Researcher: The target is a FeoA-like domain from a Clostridium ferrous iron transporter protein: MTIYNMKVGQTGTVRDIIGDPRLAKRLKALGCVKGTQVKIKLVAPLGDPILISFRGFDLAIRKNDAKNIYLNV

The starting binder is a nanobody, numbered sequentially along its chain: QVQLQESGGGLVQAGGSLRLSCAASGRTSDIVMIAWFRQTPGKEREFVAAITWSGDEPLYADSVKGRLTISRGNAKNTVSLQMNVLKPDDTAVYYCAALIFVSGVPSLYWGQGTQVTVSS

Folding the sequences together gives this model.
């Protein structure tokens, strides 16, 4: 299940980040790696951007990036 | 850059009402959405309500549906949060946040927060 397919309030743990190595590198720099727990805080209309939190950090991501982040729910 | 300033917090008795305001300045044309979050000590910030910058589409957390109303304020570049039938559990610091796109990059800007205290 990708972050894009999740609803506000759902949580999951990062399984894999695919397709864009720049996205994986950016998330790793912020402490979001395989095994990190992520919560969906807000989804803007049309699904973009999406606000997520992990380890007390809040991050807005684009819907295209959310489609590349796979979680175990 | 966008700057946000919250106002309208304070002390109120249970069952009472407060109206919070969030004033945005700077590059306000880049704003997609204004949101309100709240935080109690030792907990994560909790989503409360959001509205598109156009004012068309309010969103609410399930925990506040029916008691809170978000709208564009009367003053330019403001968003209001009307809070009715307040409960002690609503006690928190309330933050407004602006979700913006700059050259396709999403960013999140936070205000300083305003304390809301609901006494029994």
């Amino acid at each position: 299940m990708t972050i894009y397919n999740m609803k506000v309030g759902q949580t999951g743990t990062v399984r894999d980040i695919i397709g864009d190595p720049r996205l994986a590198k950016r998330l790793k720099a912020l402490g979001c790696v395989k095994g990190t727990q992520v919560k969906i805080k807000l989804v803007a209309p049309l699904g973009d951007p999406i606000l997520i939190s992990f380890r007390g950090f809040d991050l807005a991501i684009r819907k295209n990036d959310a489609k590349n982040i796979y979680l175990n729910v | 850059q966008v700057q946000l300033q919250e106002s309208g917090g304070g002390l109120v008795q249970a069952g009472g009402s407060l109206r919070l305001s969030c004033a945005a300045s700077g590059r306000t044309s880049d704003i997609v959405m204004i949101a309100w979050f709240r935080q109690t000590p030792g907990k994560e910030r909790e989503f409360v309500a959001a509205i598109t910058w156009s004012g068309d589409e309010p969103l609410y957390a399930d925990s506040v549906k029916g008691r809170l109303t978000i709208s564009r304020g009367n003053a330019k570049n403001t968003v209001s949060l009307q809070m009715n039938v307040l409960k002690p559990d609503d006690t928190a610091v309330y933050y407004c946040a602006a979700l913006i796109f700059v050259s396709g990059v999403p960013s999140l800007y936070w205000g300083q927060g305003t304390q809301v205290t609901v006494s029994s």

How does it sit?

Modeller: Every structure and binding outcome here is computed, and none is measured. The binder's framework meets the target's strands, with Phe37 and Phe47 against target Leu51 and Leu42 respectively, and Glu44 forming a salt bridge to target Lys41. CDR1 and CDR2 meet the loop around target Pro45, while CDR3 covers target Pro49 and Ala60 to Arg62. Each variant is compared with the template, the best design so far.

Researcher: Take glycine in place of Ala50, tryptophan in place of Phe101 and serine in place of Pro106. Ala50 touches target Leu42, Phe101 target Asp48, Pro49 and Arg62, and Pro106 target Ala60 to Arg62. Keep or drop?

Modeller: Drop it; predicted binding suffers. No reliable pose emerges, and the blame can't be assigned to one swap.

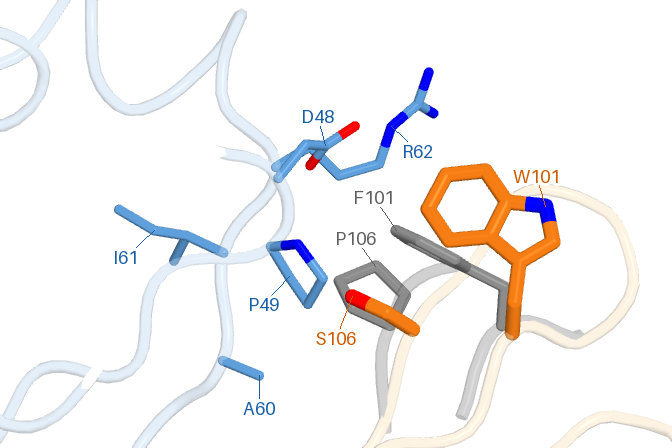
Ser106 and Trp101 overlaid on the earlier pose near target Pro49 and Arg62, with old side chains gray, new ones orange and target residues blue. Throughout, dashed lines are the polar contacts of just the one model drawn; the text counts only contacts that most of the models share.

Researcher: CDR3's Leu108 rests on target Leu51 and Asp58. With valine in its place, does the binder attach better?

Modeller: Yes, it is predicted to, and this becomes the template. Valine keeps both contacts, while Phe37 gains target Lys41 and Leu99 gains target Leu42. A shorter hydrophobic side chain may let its neighbours settle closer.

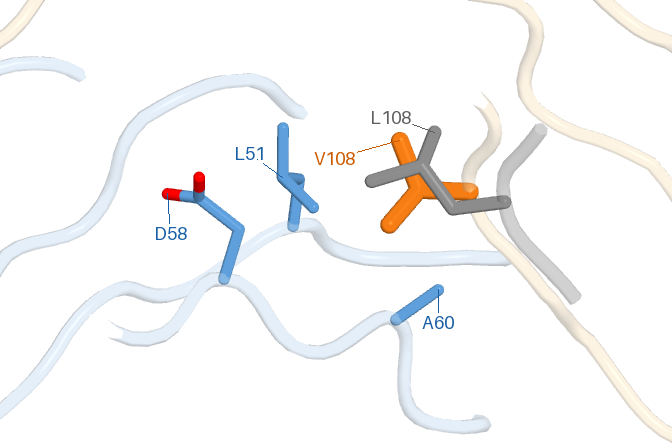
Valine in place of Leu108, beside target Leu51, Asp58 and Ala60.

Researcher: CDR1's Val32 grazes target Pro49. Does glutamate in its place improve affinity?

Modeller: No, predicted affinity drops. Glu32 finds no stable contact, and Pro106 loses target Pro49, suggesting that packing there loosens in this template.

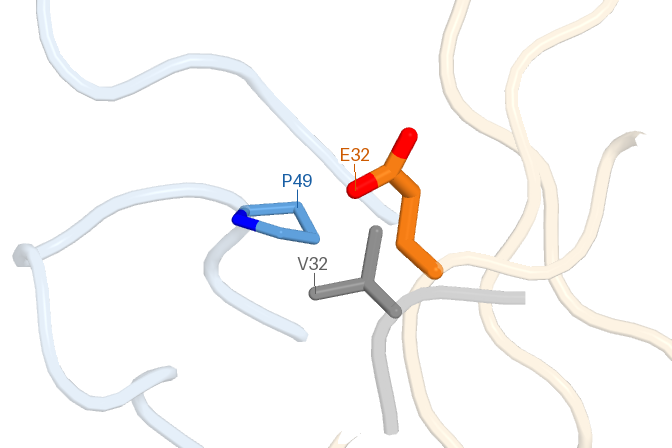
Glutamate in place of Val32, near target Pro49.

Researcher: CDR3's Val105 has no lasting target contact. Does serine in its place improve or worsen binding?

Modeller: Neither; the prediction looks neutral, so valine stays. Serine doesn't engage the target either, which probably explains the tolerance.

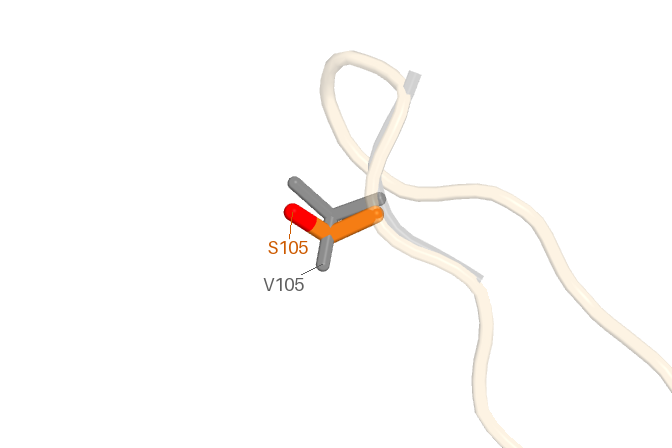
Serine in place of Val105, with no target residue close enough to draw.

Researcher: CDR2's Glu57 lies against target Pro45. Is asparagine in its place better or worse than the template?

Modeller: Neither; modelled binding is about equal, and glutamate stays. Asparagine keeps the contact, which apparently needs no charge.

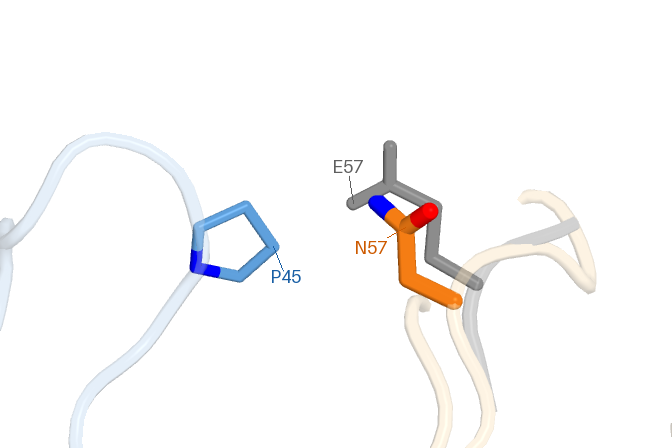
Asparagine in place of Glu57, beside target Pro45.

Researcher: Consider methionine in place of Leu99, valine in place of Phe101 and leucine in place of Val108. Leu99 touches target Leu42 and Pro49, Phe101 target Asp48, Pro49 and Arg62, and Val108 target Leu51 and Asp58. Is that neutral?

Modeller: No, it is predicted to be very detrimental, with no trustworthy pose. Undoing the valine swap at 108 may contribute, but the effects can't be separated.

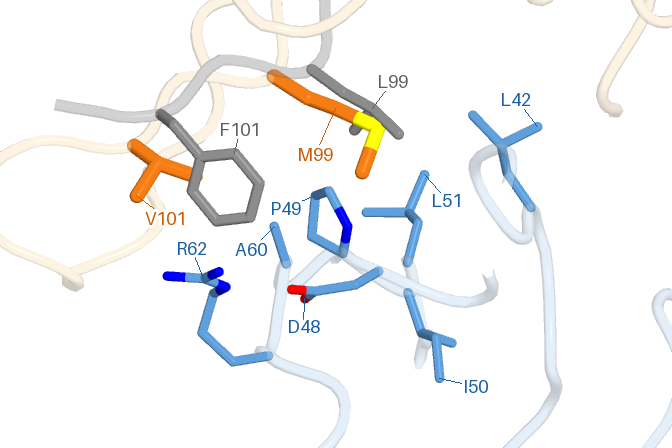
Met99 and Val101 near target Leu42, Pro49 and Arg62.

Researcher: What about arginine alone in place of Phe101, which sits against target Asp48, Pro49 and Arg62? Keep or drop?

Modeller: Drop it; binding is expected to suffer. Arginine only brushes target Asp48 and Pro49 and loses target Arg62. A flexible, charged chain probably substitutes poorly for a flat ring, and target Arg62 may repel it.

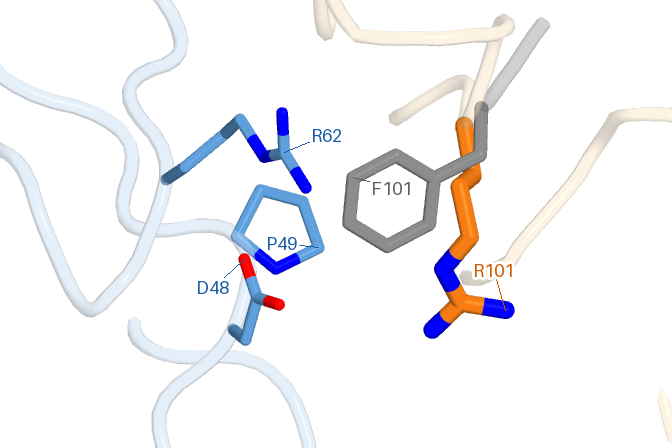
Arginine in place of Phe101, near target Asp48, Pro49 and Arg62.

Researcher: CDR1's Met33 contacts target Leu42, Ala44 and Pro45. With serine in its place, does the binder attach better?

Modeller: Yes, far better in the prediction, making this the template. Serine only skims target Ala44 and Pro45, but its neighbours rearrange. Phe37 gains target Leu42, Ala50 moves from target Leu42 to Pro45, and Thr52 gains target Leu46, though Glu57 loses target Pro45. Methionine's bulk may have kept that loop from seating well.

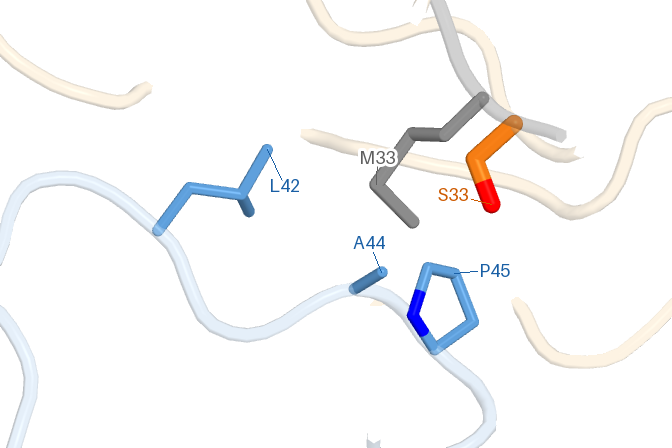
Serine in place of Met33, near target Leu42, Ala44 and Pro45.

Researcher: Take histidine in place of Ile51, phenylalanine in place of Thr52 and valine in place of Ser107. Ile51 grazes target Pro45, Thr52 rests on target Pro45 and Leu46, and Ser107 grazes target Ala60. Does affinity improve?

Modeller: No, predicted affinity drops sharply, and the pose is uncertain. A ring at 52 could crowd the target loop, though no swap is isolated.

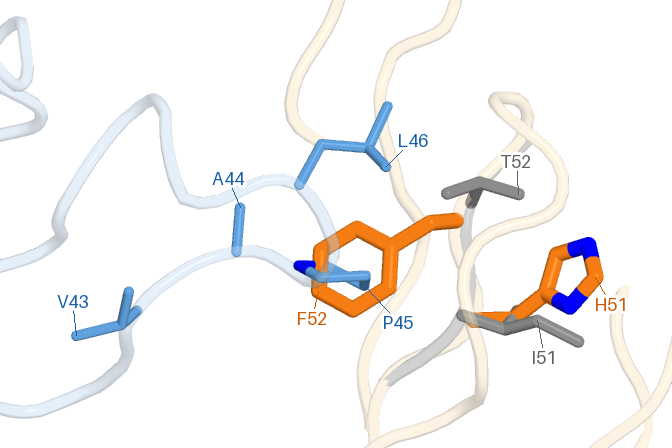
Phe52 and His51 overlaid on the earlier pose, near target Val43 to Leu46.

Researcher: The backbone of CDR3's Gly104 hydrogen-bonds to target Arg62. Does threonine in its place improve or worsen binding?

Modeller: It worsens predicted binding greatly. That bond disappears, as do Arg45's salt bridge to target Asp58, Phe37's contact with target Lys41 and Leu99's with target Leu42. In this template, a branched residue may shift CDR3 and disturb the wider fit.

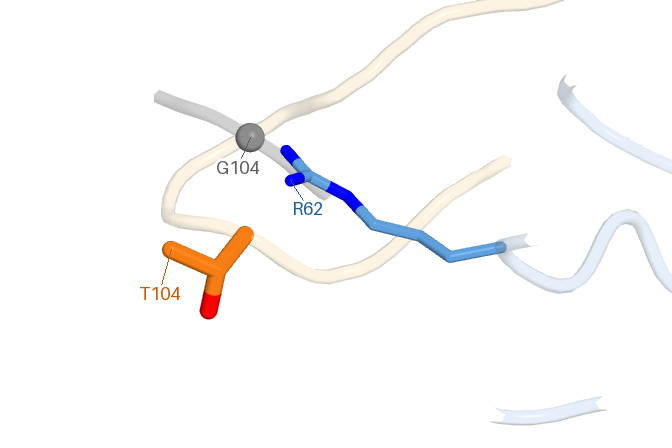
Threonine in place of Gly104, near target Arg62.

Researcher: Consider leucine in place of Ile51, asparagine in place of Thr52 and serine in place of Val108. Ile51 brushes target Pro45, Thr52 touches target Pro45 and Leu46, and Val108 touches target Leu51. Better or worse?

Modeller: Much worse, as modelled, with no dependable pose. More polar side chains at 52 and 108 may suit their hydrophobic partners poorly, but any of the swaps could be responsible.

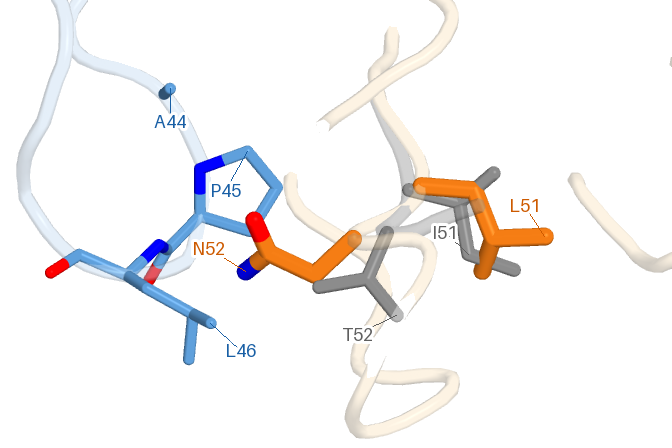
Asn52 and Leu51 of the binder overlaid on the earlier pose, near target Ala44, Pro45 and Leu46.

Researcher: CDR2's Gly55 makes no consistent target contact. Is serine in its place neutral?

Modeller: No, the predicted harm is large. Serine also stays clear of the target, yet Ala50 and Leu59 both lose target Pro45. Glycine may allow a backbone turn that positions CDR2.

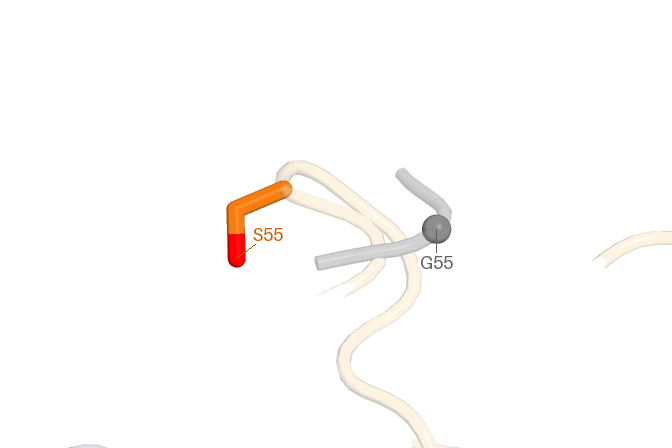
Serine in place of Gly55, with the old binder overlaid on the new pose and no target residue close enough to draw.

Researcher: Would you keep threonine in place of Phe101, whose ring meets target Asp48, Pro49 and Arg62?

Modeller: Drop it; computed binding suffers. Threonine merely grazes target Arg62. Ser33 gains target Pro45, but Phe37 loses target Leu51 and Trp110 loses target Asp58. Threonine seems too small to cover the ring's patch.

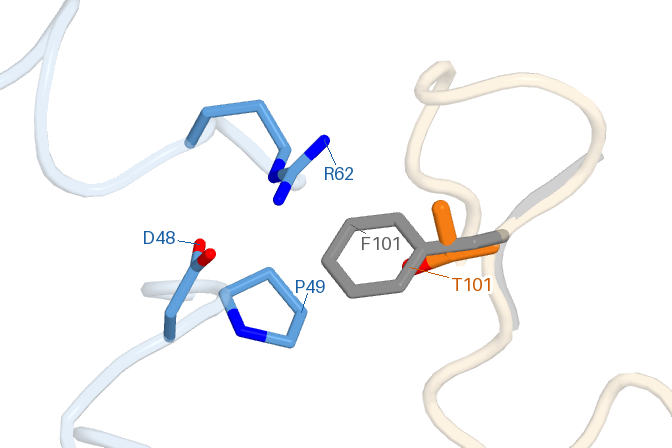
Threonine in place of Phe101, near target Asp48, Pro49 and Arg62.

Researcher: Take glutamate in place of Val32, valine in place of Ile100 and alanine in place of Pro106. Val32 skims target Pro49, Ile100 has no stable contact, and Pro106 covers target Pro49 and Ala60 to Arg62. Does the binder attach better?

Modeller: Yes, the prediction improves, and all these swaps enter the template. Glu32 now rests on target Pro49, Ala106 keeps proline's contacts, Val100 stays clear, and Ser33 settles on target Pro45. Glu32 alone hurt an earlier template, so its effect may depend on its surroundings, and no single swap earns the credit.

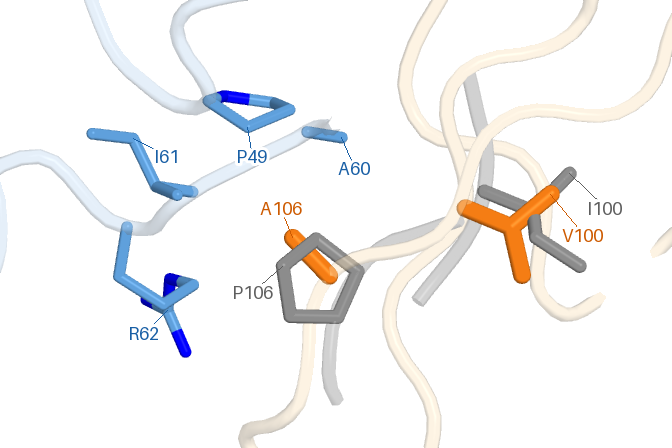
Ala106 and Val100 near target Pro49, Ala60, Ile61 and Arg62.

Researcher: CDR1's Asp30 has no lasting target contact. Does asparagine in its place improve affinity?

Modeller: No, predicted affinity falls steeply. Asparagine makes no stable contact either, and Arg45 loses its salt bridge to target Asp58. The contacts don't explain that distant effect.

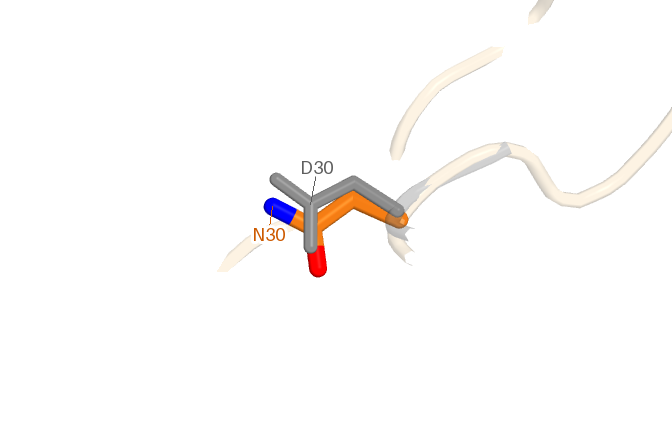
Asparagine in place of Asp30, with the old binder overlaid on the new pose and no target residue close enough to draw.

Researcher: Gly104 still hydrogen-bonds to target Arg62. In this template, does threonine in its place improve or worsen binding?

Modeller: Neither; it is predicted to be about neutral, so glycine stays. Threonine just brushes target Arg62 without the bond, and Ser33 loses target Pro45. The bond therefore seems dispensable here, perhaps because the revised CDR3 accommodates threonine more easily.

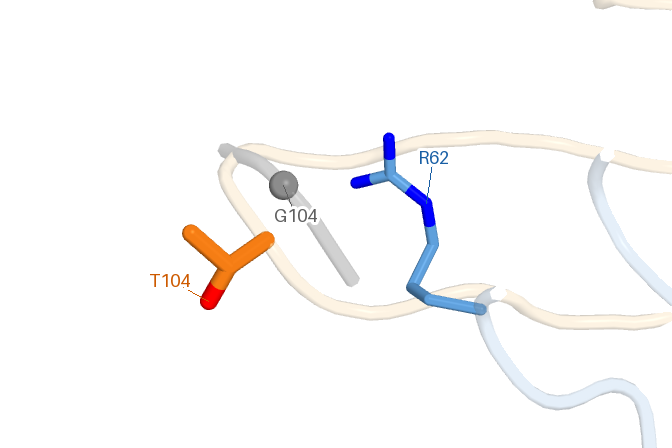
Threonine in place of Gly104, beside target Arg62.

Researcher: Phe101 still lies on target Asp48, Pro49 and Arg62. Is threonine in its place better or worse than this template?

Modeller: Far worse, by prediction. Threonine holds target Arg62 but loses target Asp48 and Pro49, and Ser33 loses target Pro45. Again, the ring's breadth seems to matter.

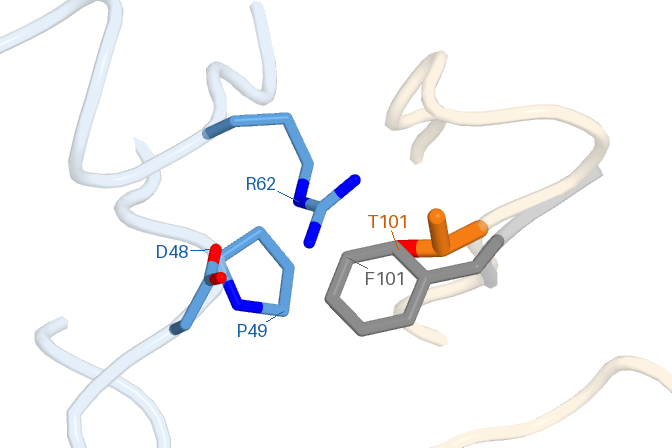
Threonine in place of Phe101, beside target Asp48, Pro49 and Arg62.

Researcher: Which design is best overall?

Modeller: The one carrying Glu32, Ser33, Val100, Ala106 and Val108. It has a confidently modelled interface and is predicted to bind far better than the start: QVQLQESGGGLVQAGGSLRLSCAASGRTSDIESIAWFRQTPGKEREFVAAITWSGDEPLYADSVKGRLTISRGNAKNTVSLQMNVLKPDDTAVYYCAALVFVSGVASVYWGQGTQVTVSS

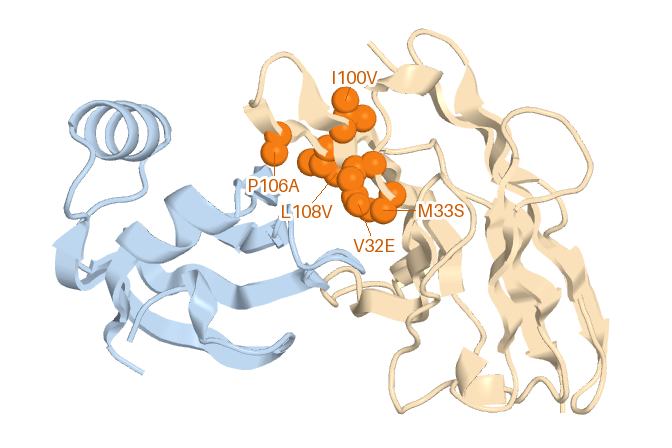
The final complex, with the target pale blue, the binder pale orange and side chains that differ from the start as orange spheres.

Researcher: What does this target want from a binder?

Modeller: The predictions favor an aromatic ring at binder position 101, over target Asp48, Pro49 and Arg62, with compact residues elsewhere: serine at 33 by target Pro45, and valine at 108 on target Leu51. Alanine at 106 suffices to cover target Pro49 and Ala60 to Arg62, while Ala50 and Thr52 line the loop around target Pro45.

The unchanged framework supplies Phe37, Phe47 and Trp110 around target Leu42 and Leu51. It also provides salt bridges, from Glu44 to target Lys39 and Lys41 and from Arg45 to target Asp58.

The predictions argue against bulk at 33, arginine or threonine at 101, and disturbing Gly55 or Asp30, even though neither holds the target directly. Glycine is the safer choice at 104, where tolerance depends on the template.